Mutating a nanobody against a Croceimicrobium monooxygenase

Target, antibiotic biosynthesis monooxygenase from Croceimicrobium (possibly one domain of it): MITHWKGDPPTAPYYAVIFISQKSEQLDGYAEADAEMMSEAQKQEGYLGYSSSGEPKQGIFISYWKDQESIQKWRAHSGHIQAKQNGKQSWYNYYHSIIAKVERSVIHGEWLEGIQ

Starting nanobody, numbered sequentially along the chain: QVQLVETGGGLVQAGGSLRLSCAASGNTSSIDDMGWFRQAPGKQRELVAAITVGGVTNYADSVKGRFTISRDNTKGSVYLQMNSLKPEDTAVYYCAAWEFLSLGVGIFYWGRGTQVTVSS

Predicted structure:
């Protein structure tokens, strides 16, 4: 499991977009598409970081955002990226997407090796 | 399970206006975002405008200030007002609707398209 903050960990409140999924056997093009979406999200104003469970076939991916406006701008922007991926909907047997407000956040210790 | 039907295309002189409409029907409860794409002959399909359920918009640079996207969430409809049309706006315009999934691909629905032709 990996957590990465774009800068310092944010002070609550902020927002989490949570994606819970189980992948199918049909993953052609998935890694490239995932990398493109990650690259574009990191460029967005208000993007704060992500957490990932790191499991190959199922898991949780969380992106963190400053406010709901930032999420809405990302949604409006990401449509053209997703359109290029049309025909790849077979990547998942299951998914559950959630937008949640983080009211309280506490961090203890270091998560990532070699990062201060 | 979602059907999208475009109307309002046609032939128009340069400098003119058209209004495209798109109605969604079927299992629309999972649709988060909608938009318009276009494809000119020999070119890739490109985003023209997108609008979220919350009303936030995104426009291609080539149409900013000339096109306006709007949405009626109660009807499940999306509209594209196209003003100051240019010959380079000639394309098949497609209505699209999709689920928002963080960094993943959701189900993406397309209309059949409507032809817009701008004569000089």
């Amino acid at each position: 499991m990996i957590t990465h903050w774009k800068g310092d960990p944010p002070t609550a409140p902020y927002y989490a977009v949570i994606f819970i999924s189980q992948k199918s056997e049909q993953l052609d093009g998935y890694a490239e598409a995932d990398a493109e979406m990650m690259s574009e999200a990191q460029k967005q104003e208000g993007y704060l970081g992500y957490s990932s469970s790191g499991e190959p076939k199922q898991g949780i991916f969380i992106s963190y955002w400053k406010d709901q406006e930032s999420i809405q701008k990302w949604r409006a922007h990401s449509g053209h990226i997703q359109a290029k991926q049309n025909g790849k909907q077979s990547w998942y047997n299951y998914y559950h997407s959630i937008i949640a407000k983080v009211e309280r956040s506490v961090i203890h210790g270091e998560w990532l090796e070699g990062i201060q | 399970q979602v059907q999208l039907v475009e109307t309002g295309g046609g032939l128009v002189q340069a400098g003119g206006s058209l209004r495209l409409s798109c109605a969604a029907s079927g299992n629309t409860s999972s649709i988060d975002d909608m938009g318009w794409f276009r494809q000119a002959p020999g070119k890739q399909r490109e985003l023209v405008a997108a609008i979220t359920v919350g009303g936030v918009t995104n426009y291609a640079d080539s149409v900013k200030g000339r096109f306006t996207i709007s949405r009626d969430n109660t009807k499940g409809s999306v509209y594209l007002q196209m003003n100051s049309l240019k010959p380079e706006d000639t394309a098949v315009y497609y209505c699209a609707a999709w689920e928002f999934l963080s960094l993943g691909v959701g189900i993406f629905y397309w209309g059949r398209g409507t032809q817009v032709t701008v004569s000089s």

All structures and binding effects described here are computed predictions, not measurements.

Briefly, what does N58→W do to the starting nanobody's binding? Prediction: It impairs it greatly. In CDR2, N58 rests against target A76 and hydrogen-bonds to its backbone. With tryptophan, no reliable complex emerges, perhaps because the bulky ring cannot reproduce that close polar contact. The starting design remains the incumbent, the best so far.

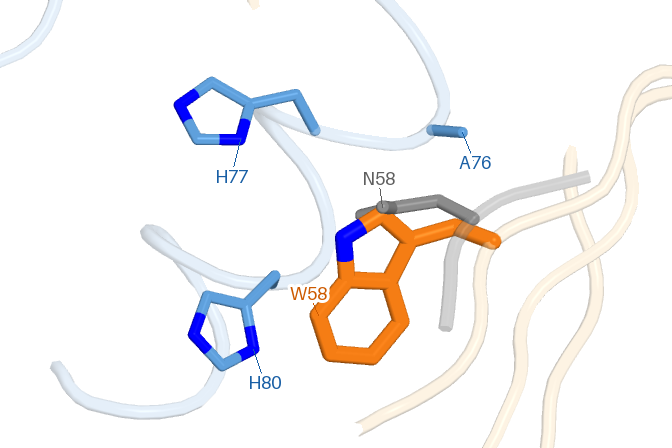
N58→W near target A76, H77 and H80, with the old side chain gray, the new one orange and target residues blue. Throughout, dashed lines are the polar contacts of just the one model drawn; the description keeps to bonds found in a majority of the models.

Does the candidate V56→L + E99→W + L103→D gain or lose affinity? Prediction: It loses a great deal. V56 in CDR2 touches target Q72 and K73. In CDR3, E99 hydrogen-bonds to target Y95, and L103 lies against target M37, M38, F61 and W74. The candidate cannot be placed with confidence. A charge in that hydrophobic patch is a plausible cause, but the three mutations are not separated.

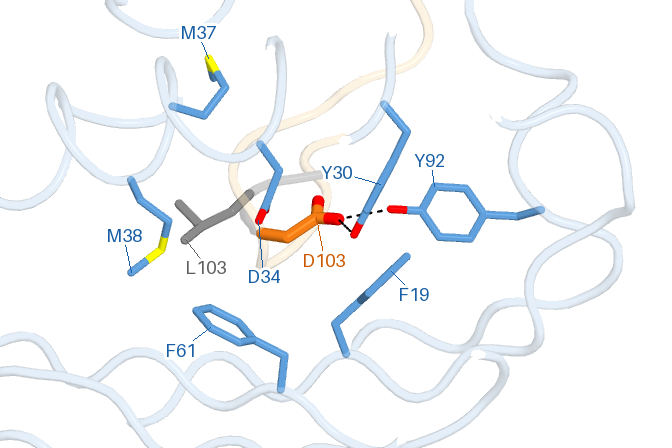
L103→D with target D34, M37, M38 and F61.

If the binder carried S102→R + G106→L, would it bind more strongly? Prediction: No, it would weaken sharply. In CDR3, S102 touches target V17 and hydrogen-bonds to target S63 and W74, while G106 only grazes target Q82 and Q89. The candidate's binding mode is unresolved. Either larger residue could crowd the loop.

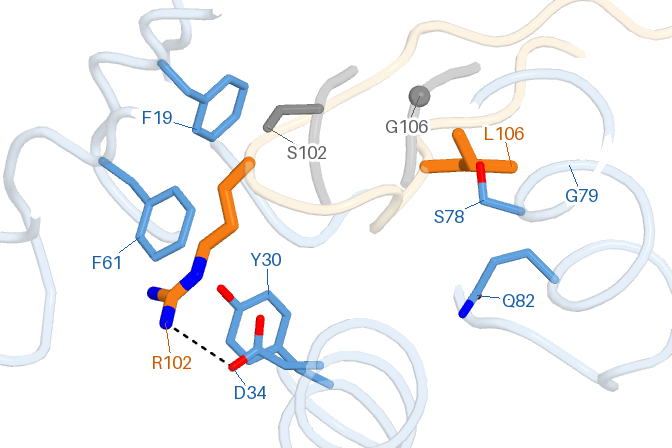
S102→R + G106→L with target F19, D34, F61 and Q82.

How does W98→Y affect complex formation? Prediction: It is strongly disfavoured. W98, at the base of CDR3, lies against target G79, and the tyrosine version yields no trustworthy model. A glycine lets a broad ring approach a helix closely, so the smaller ring may cover it less well, though one contact hardly explains so large a loss.

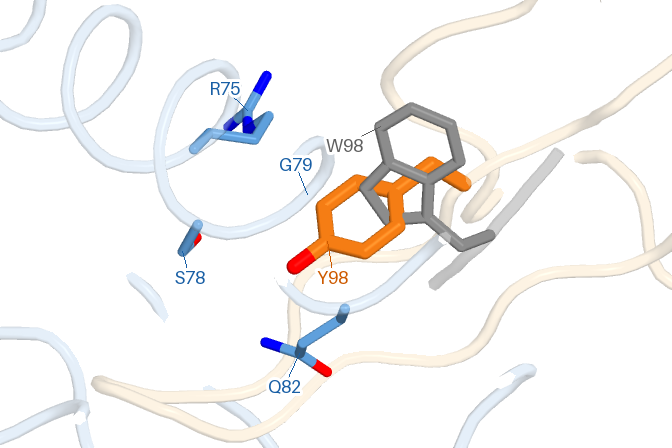
W98→Y with target R75, S78, G79 and Q82.

In brief, what does L103→Y do to binding? Prediction: It impairs it. Leucine fits among target M37, M38, F61 and W74, whereas tyrosine leaves the complex uncertain. The pocket may not suit a longer, rigid side chain with a polar tip.

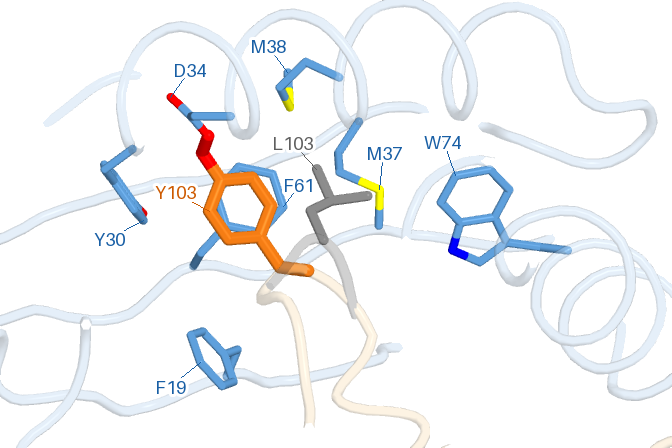
L103→Y with target M37, M38, F61 and W74.

Does the L103→V candidate gain or lose affinity? Prediction: Neither; affinity is about unchanged. Valine keeps target M37, M38 and F61 but no longer reaches W74, and the binder's framework F37 loses contact with target H80. A compact aliphatic side chain seems sufficient at this position. The incumbent keeps its leucine.

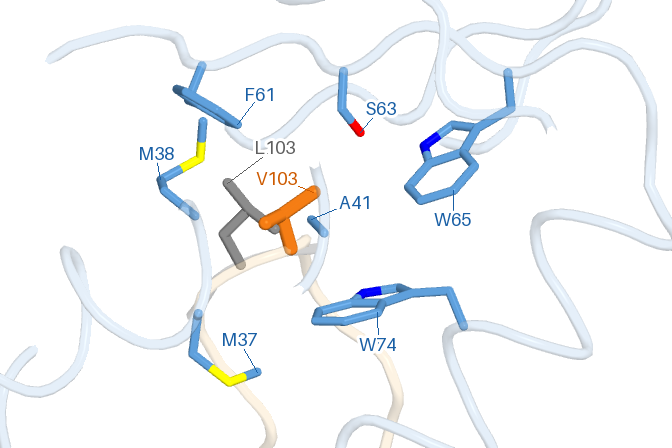
L103→V with target M37, M38, F61 and W74.

Would binding get stronger with E99→R? Prediction: No, it would weaken instead. The binder's glutamate touches target Y95 and hydrogen-bonds to it, and arginine gives no dependable arrangement. Its length or reversed charge may be unwelcome here. The starting design still stands.

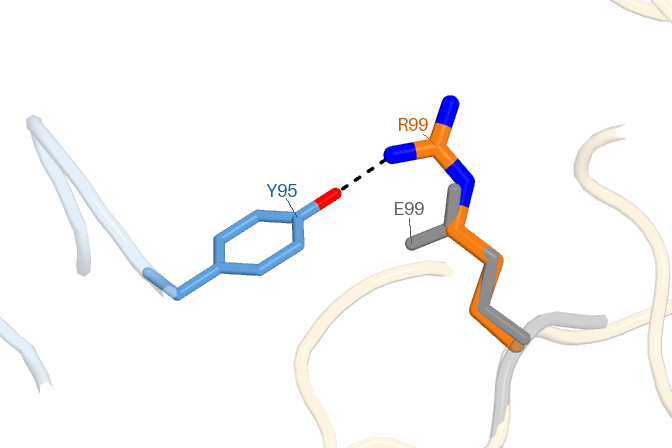
E99→R beside target Y95.

What does S102→M + G104→M + V105→M do to complex formation? Prediction: It is heavily disfavoured. The CDR3 mutations remove the serine hydroxyl that bonds to target S63, enlarge a glycine that skims target F19, M37, Q82 and Y92, and replace a valine touching target Q85 and W91. No convincing complex results, and the loss cannot be assigned to any one methionine.

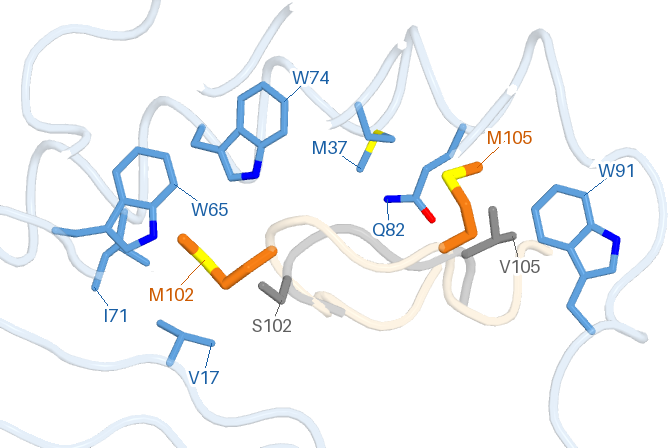
S102→M and V105→M with target V17, M37, W74 and W91.

Briefly, how does G104→R affect binding? Prediction: It improves it. Where glycine made little contact, arginine lies along target F19 and F61 and forms a salt bridge with target D34. Its hydrocarbon stem suits the aromatic rings and its charged tip suits the acid, which probably explains the gain. Binder L103 also picks up target S63, and binder V105 picks up target M37. This candidate becomes the incumbent.

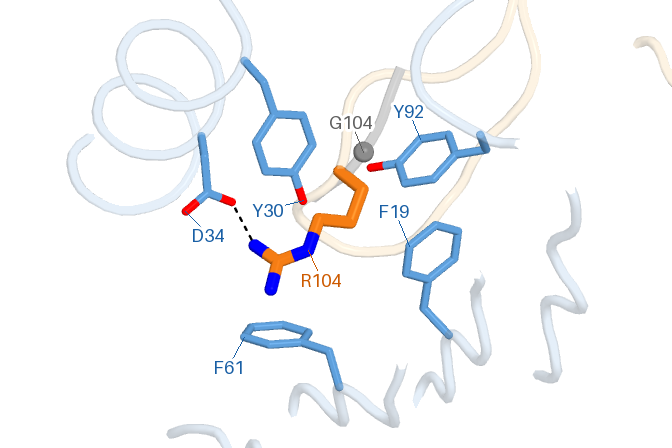
G104→R with target F19, Y30, D34 and F61.

Does adding V105→F gain or lose affinity? Prediction: It gains affinity. The incumbent's valine touches target M37, Q82, Q85 and W91. Phenylalanine keeps M37 and W91 and trades the glutamines for Y30, A33 and D34, so the ring appears to fill space along that helix. Binder R104 also gains a hydrogen bond to target Y30, although binder I107 leaves target Q89. The incumbent now carries G104→R + V105→F.

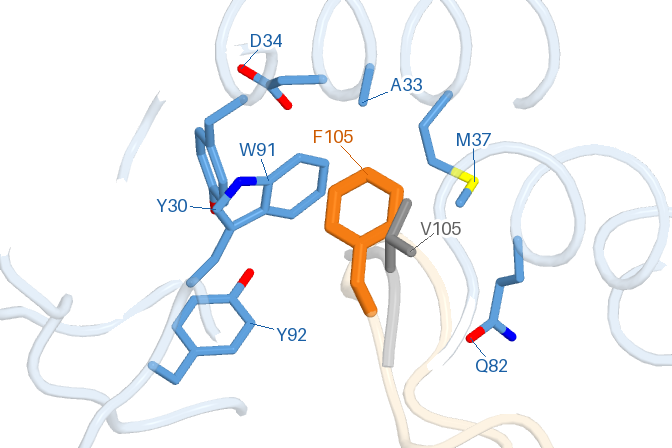
V105→F with target Y30, A33, D34, M37 and W91.

If the incumbent carried I107→M + F108→D, would it bind more tightly? Prediction: No, it would weaken greatly. In CDR3, I107 scarcely meets target Y95, while M107 makes a backbone hydrogen bond to it. D108 forms a salt bridge with target K88 but gives up the phenylalanine's contacts with target Q82, A83 and N86. Binder G106 also loses its backbone bond to target Q82. The new polar contacts seem a poor exchange, though neither mutation is tested alone.

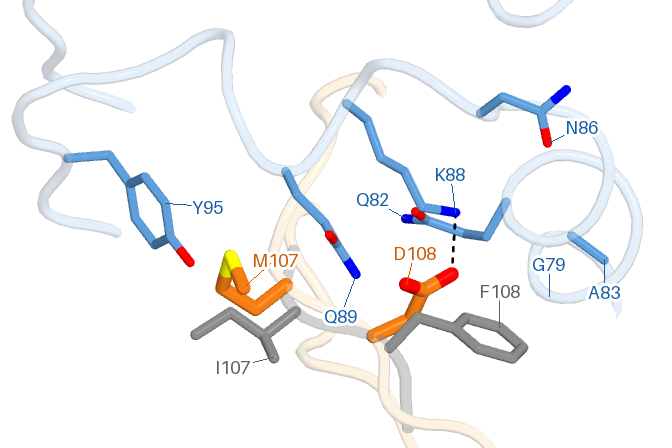
I107→M + F108→D with target Q82, A83, N86, K88 and Y95.

How does E99→G affect complex formation? Prediction: It is strongly disfavoured. The incumbent's E99 hydrogen-bonds to target Y95 and, through a backbone bond, to target Q82. With glycine, the model settles on no credible complex. In this version of the loop, the glutamate may help hold CDR3 in place.

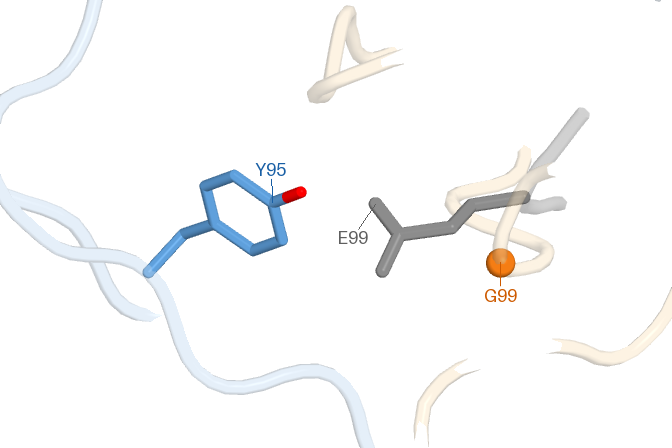
E99→G beside target Y95.

In short, what does S102→E do to binding? Prediction: It impairs it. Serine touches target V17 and hydrogen-bonds to target S63, W65 and W74. Glutamate loses all of these and lies against target F19 instead, suggesting that the niche is too tight for a long, charged side chain. Binder L47 also loses target H80, and binder G106 loses its bond to target Q82. The incumbent is unchanged.

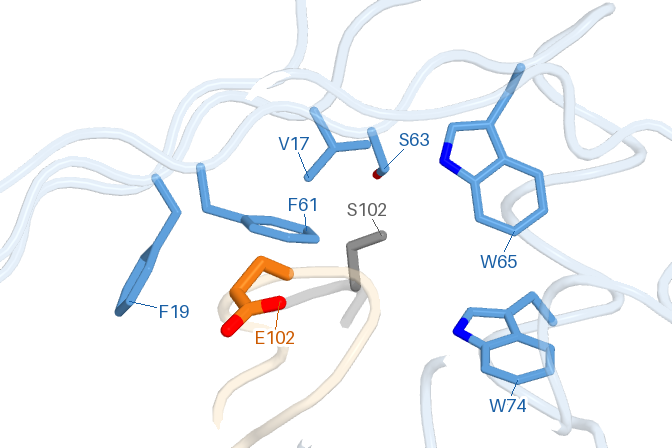
S102→E with target V17, F19, S63, W65 and W74.

Does V53→S + G54→Q + L101→G gain or lose affinity? Prediction: It gains affinity. In CDR2, two marginal contacts become definite: S53 hydrogen-bonds to target R75, and Q54 rests on target Q72. In CDR3, G101 gives up leucine's packing against target F19 and Y95. Elsewhere, binder D32 and R104 gain backbone bonds with target R75 and Q82, respectively, and binder A50 meets target A76. Better CDR2 contacts or a freer CDR3 could be responsible. All three mutations enter the incumbent.

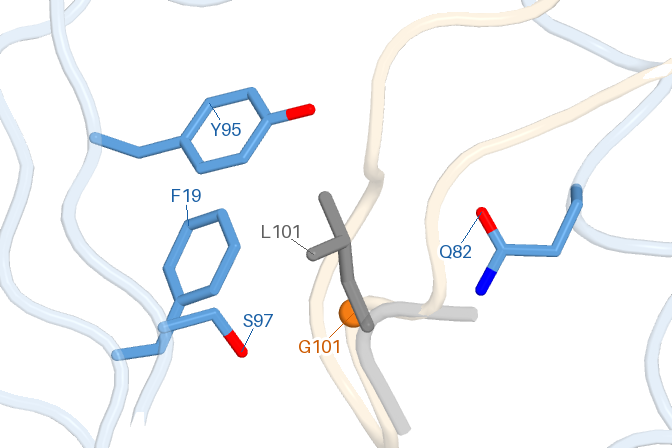
L101→G with target F19, Q82, Y95 and S97.

Would binding get stronger with E99→G + S102→G? Prediction: Yes, it would get stronger. G99 loses the hydrogen bond to target Y95, G102 keeps only the backbone bond to target W74, and binder D32 loses its salt bridge with target R75. These losses do not explain the gain. E99→G was harmful alone on an earlier incumbent, so its effect appears to depend on context; with glycine at 101 and 102, the loop may settle differently. Both mutations are carried forward.

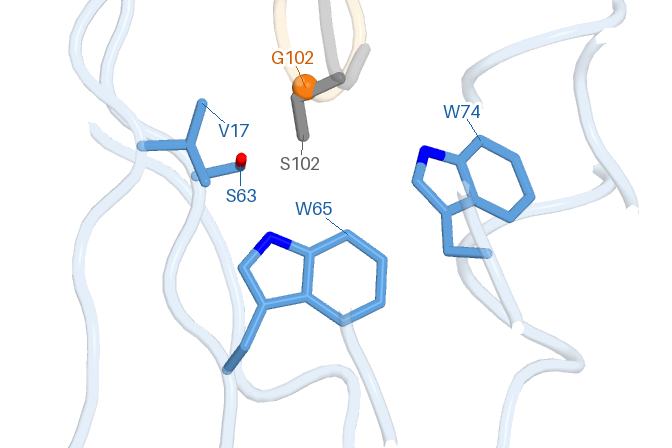
S102→G with target V17, S63, W65 and W74.

What does G106→F do to complex formation? Prediction: It is strongly disfavoured. The binder's glycine makes a backbone hydrogen bond to target Q85. Phenylalanine bonds to Q82 instead and reaches target F19 and Y95, but three other contacts disappear: binder W98 with target Q82, binder L103 with target M37, and binder I107 with target Y95. The ring probably displaces the loop, which would also fit the loss with the earlier candidate containing G106→L. The incumbent stays.

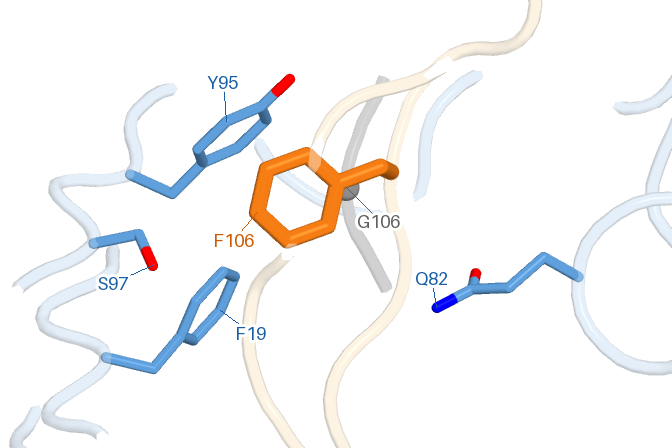
G106→F with target F19, Q82, Y95 and S97.

The best design overall carries V53→S + G54→Q + E99→G + L101→G + S102→G + G104→R + V105→F. It is predicted to bind far better than the start, with a confidently modelled interface.

Final sequence: QVQLVETGGGLVQAGGSLRLSCAASGNTSSIDDMGWFRQAPGKQRELVAAITSQGVTNYADSVKGRFTISRDNTKGSVYLQMNSLKPEDTAVYYCAAWGFGGLRFGIFYWGRGTQVTVSS

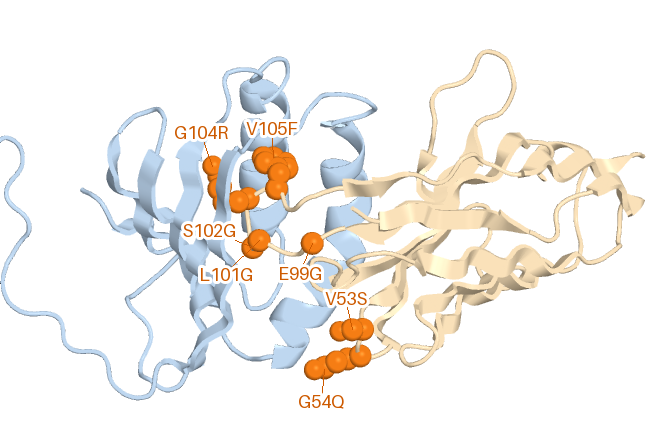
The whole final complex, with the target pale blue, the binder pale orange and the side chains that differ from the start as orange spheres.

The predictions favour a binder whose CDR3 carries the interface through a few well-placed side chains. Position 103 suits leucine or valine against target M37, M38 and F61. Position 104 suits arginine, passing target F19 and F61 to pair with D34, and 105 suits phenylalanine beside target Y30, M37 and W91. Binder F100, never mutated, sits among target V17, I71, W74, R75 and I99.

Along the target helix from Q72 to A83, the models favour keeping binder N58, W98 and F108. Binder D33 and T52 add polar contacts there, and framework F37, L47 and W110 add packing. Polar residues at binder 53 and 54 and glycines at 99, 101 and 102 are supported only in the combinations tried.

The predictions argue against long side chains at binder 102, bulk at 58 or 106, tyrosine at 98 or 103, arginine at 99, and removing E99 on its own. A new salt bridge or aromatic contact appears worthwhile only when the surrounding loop largely keeps its hold on the target.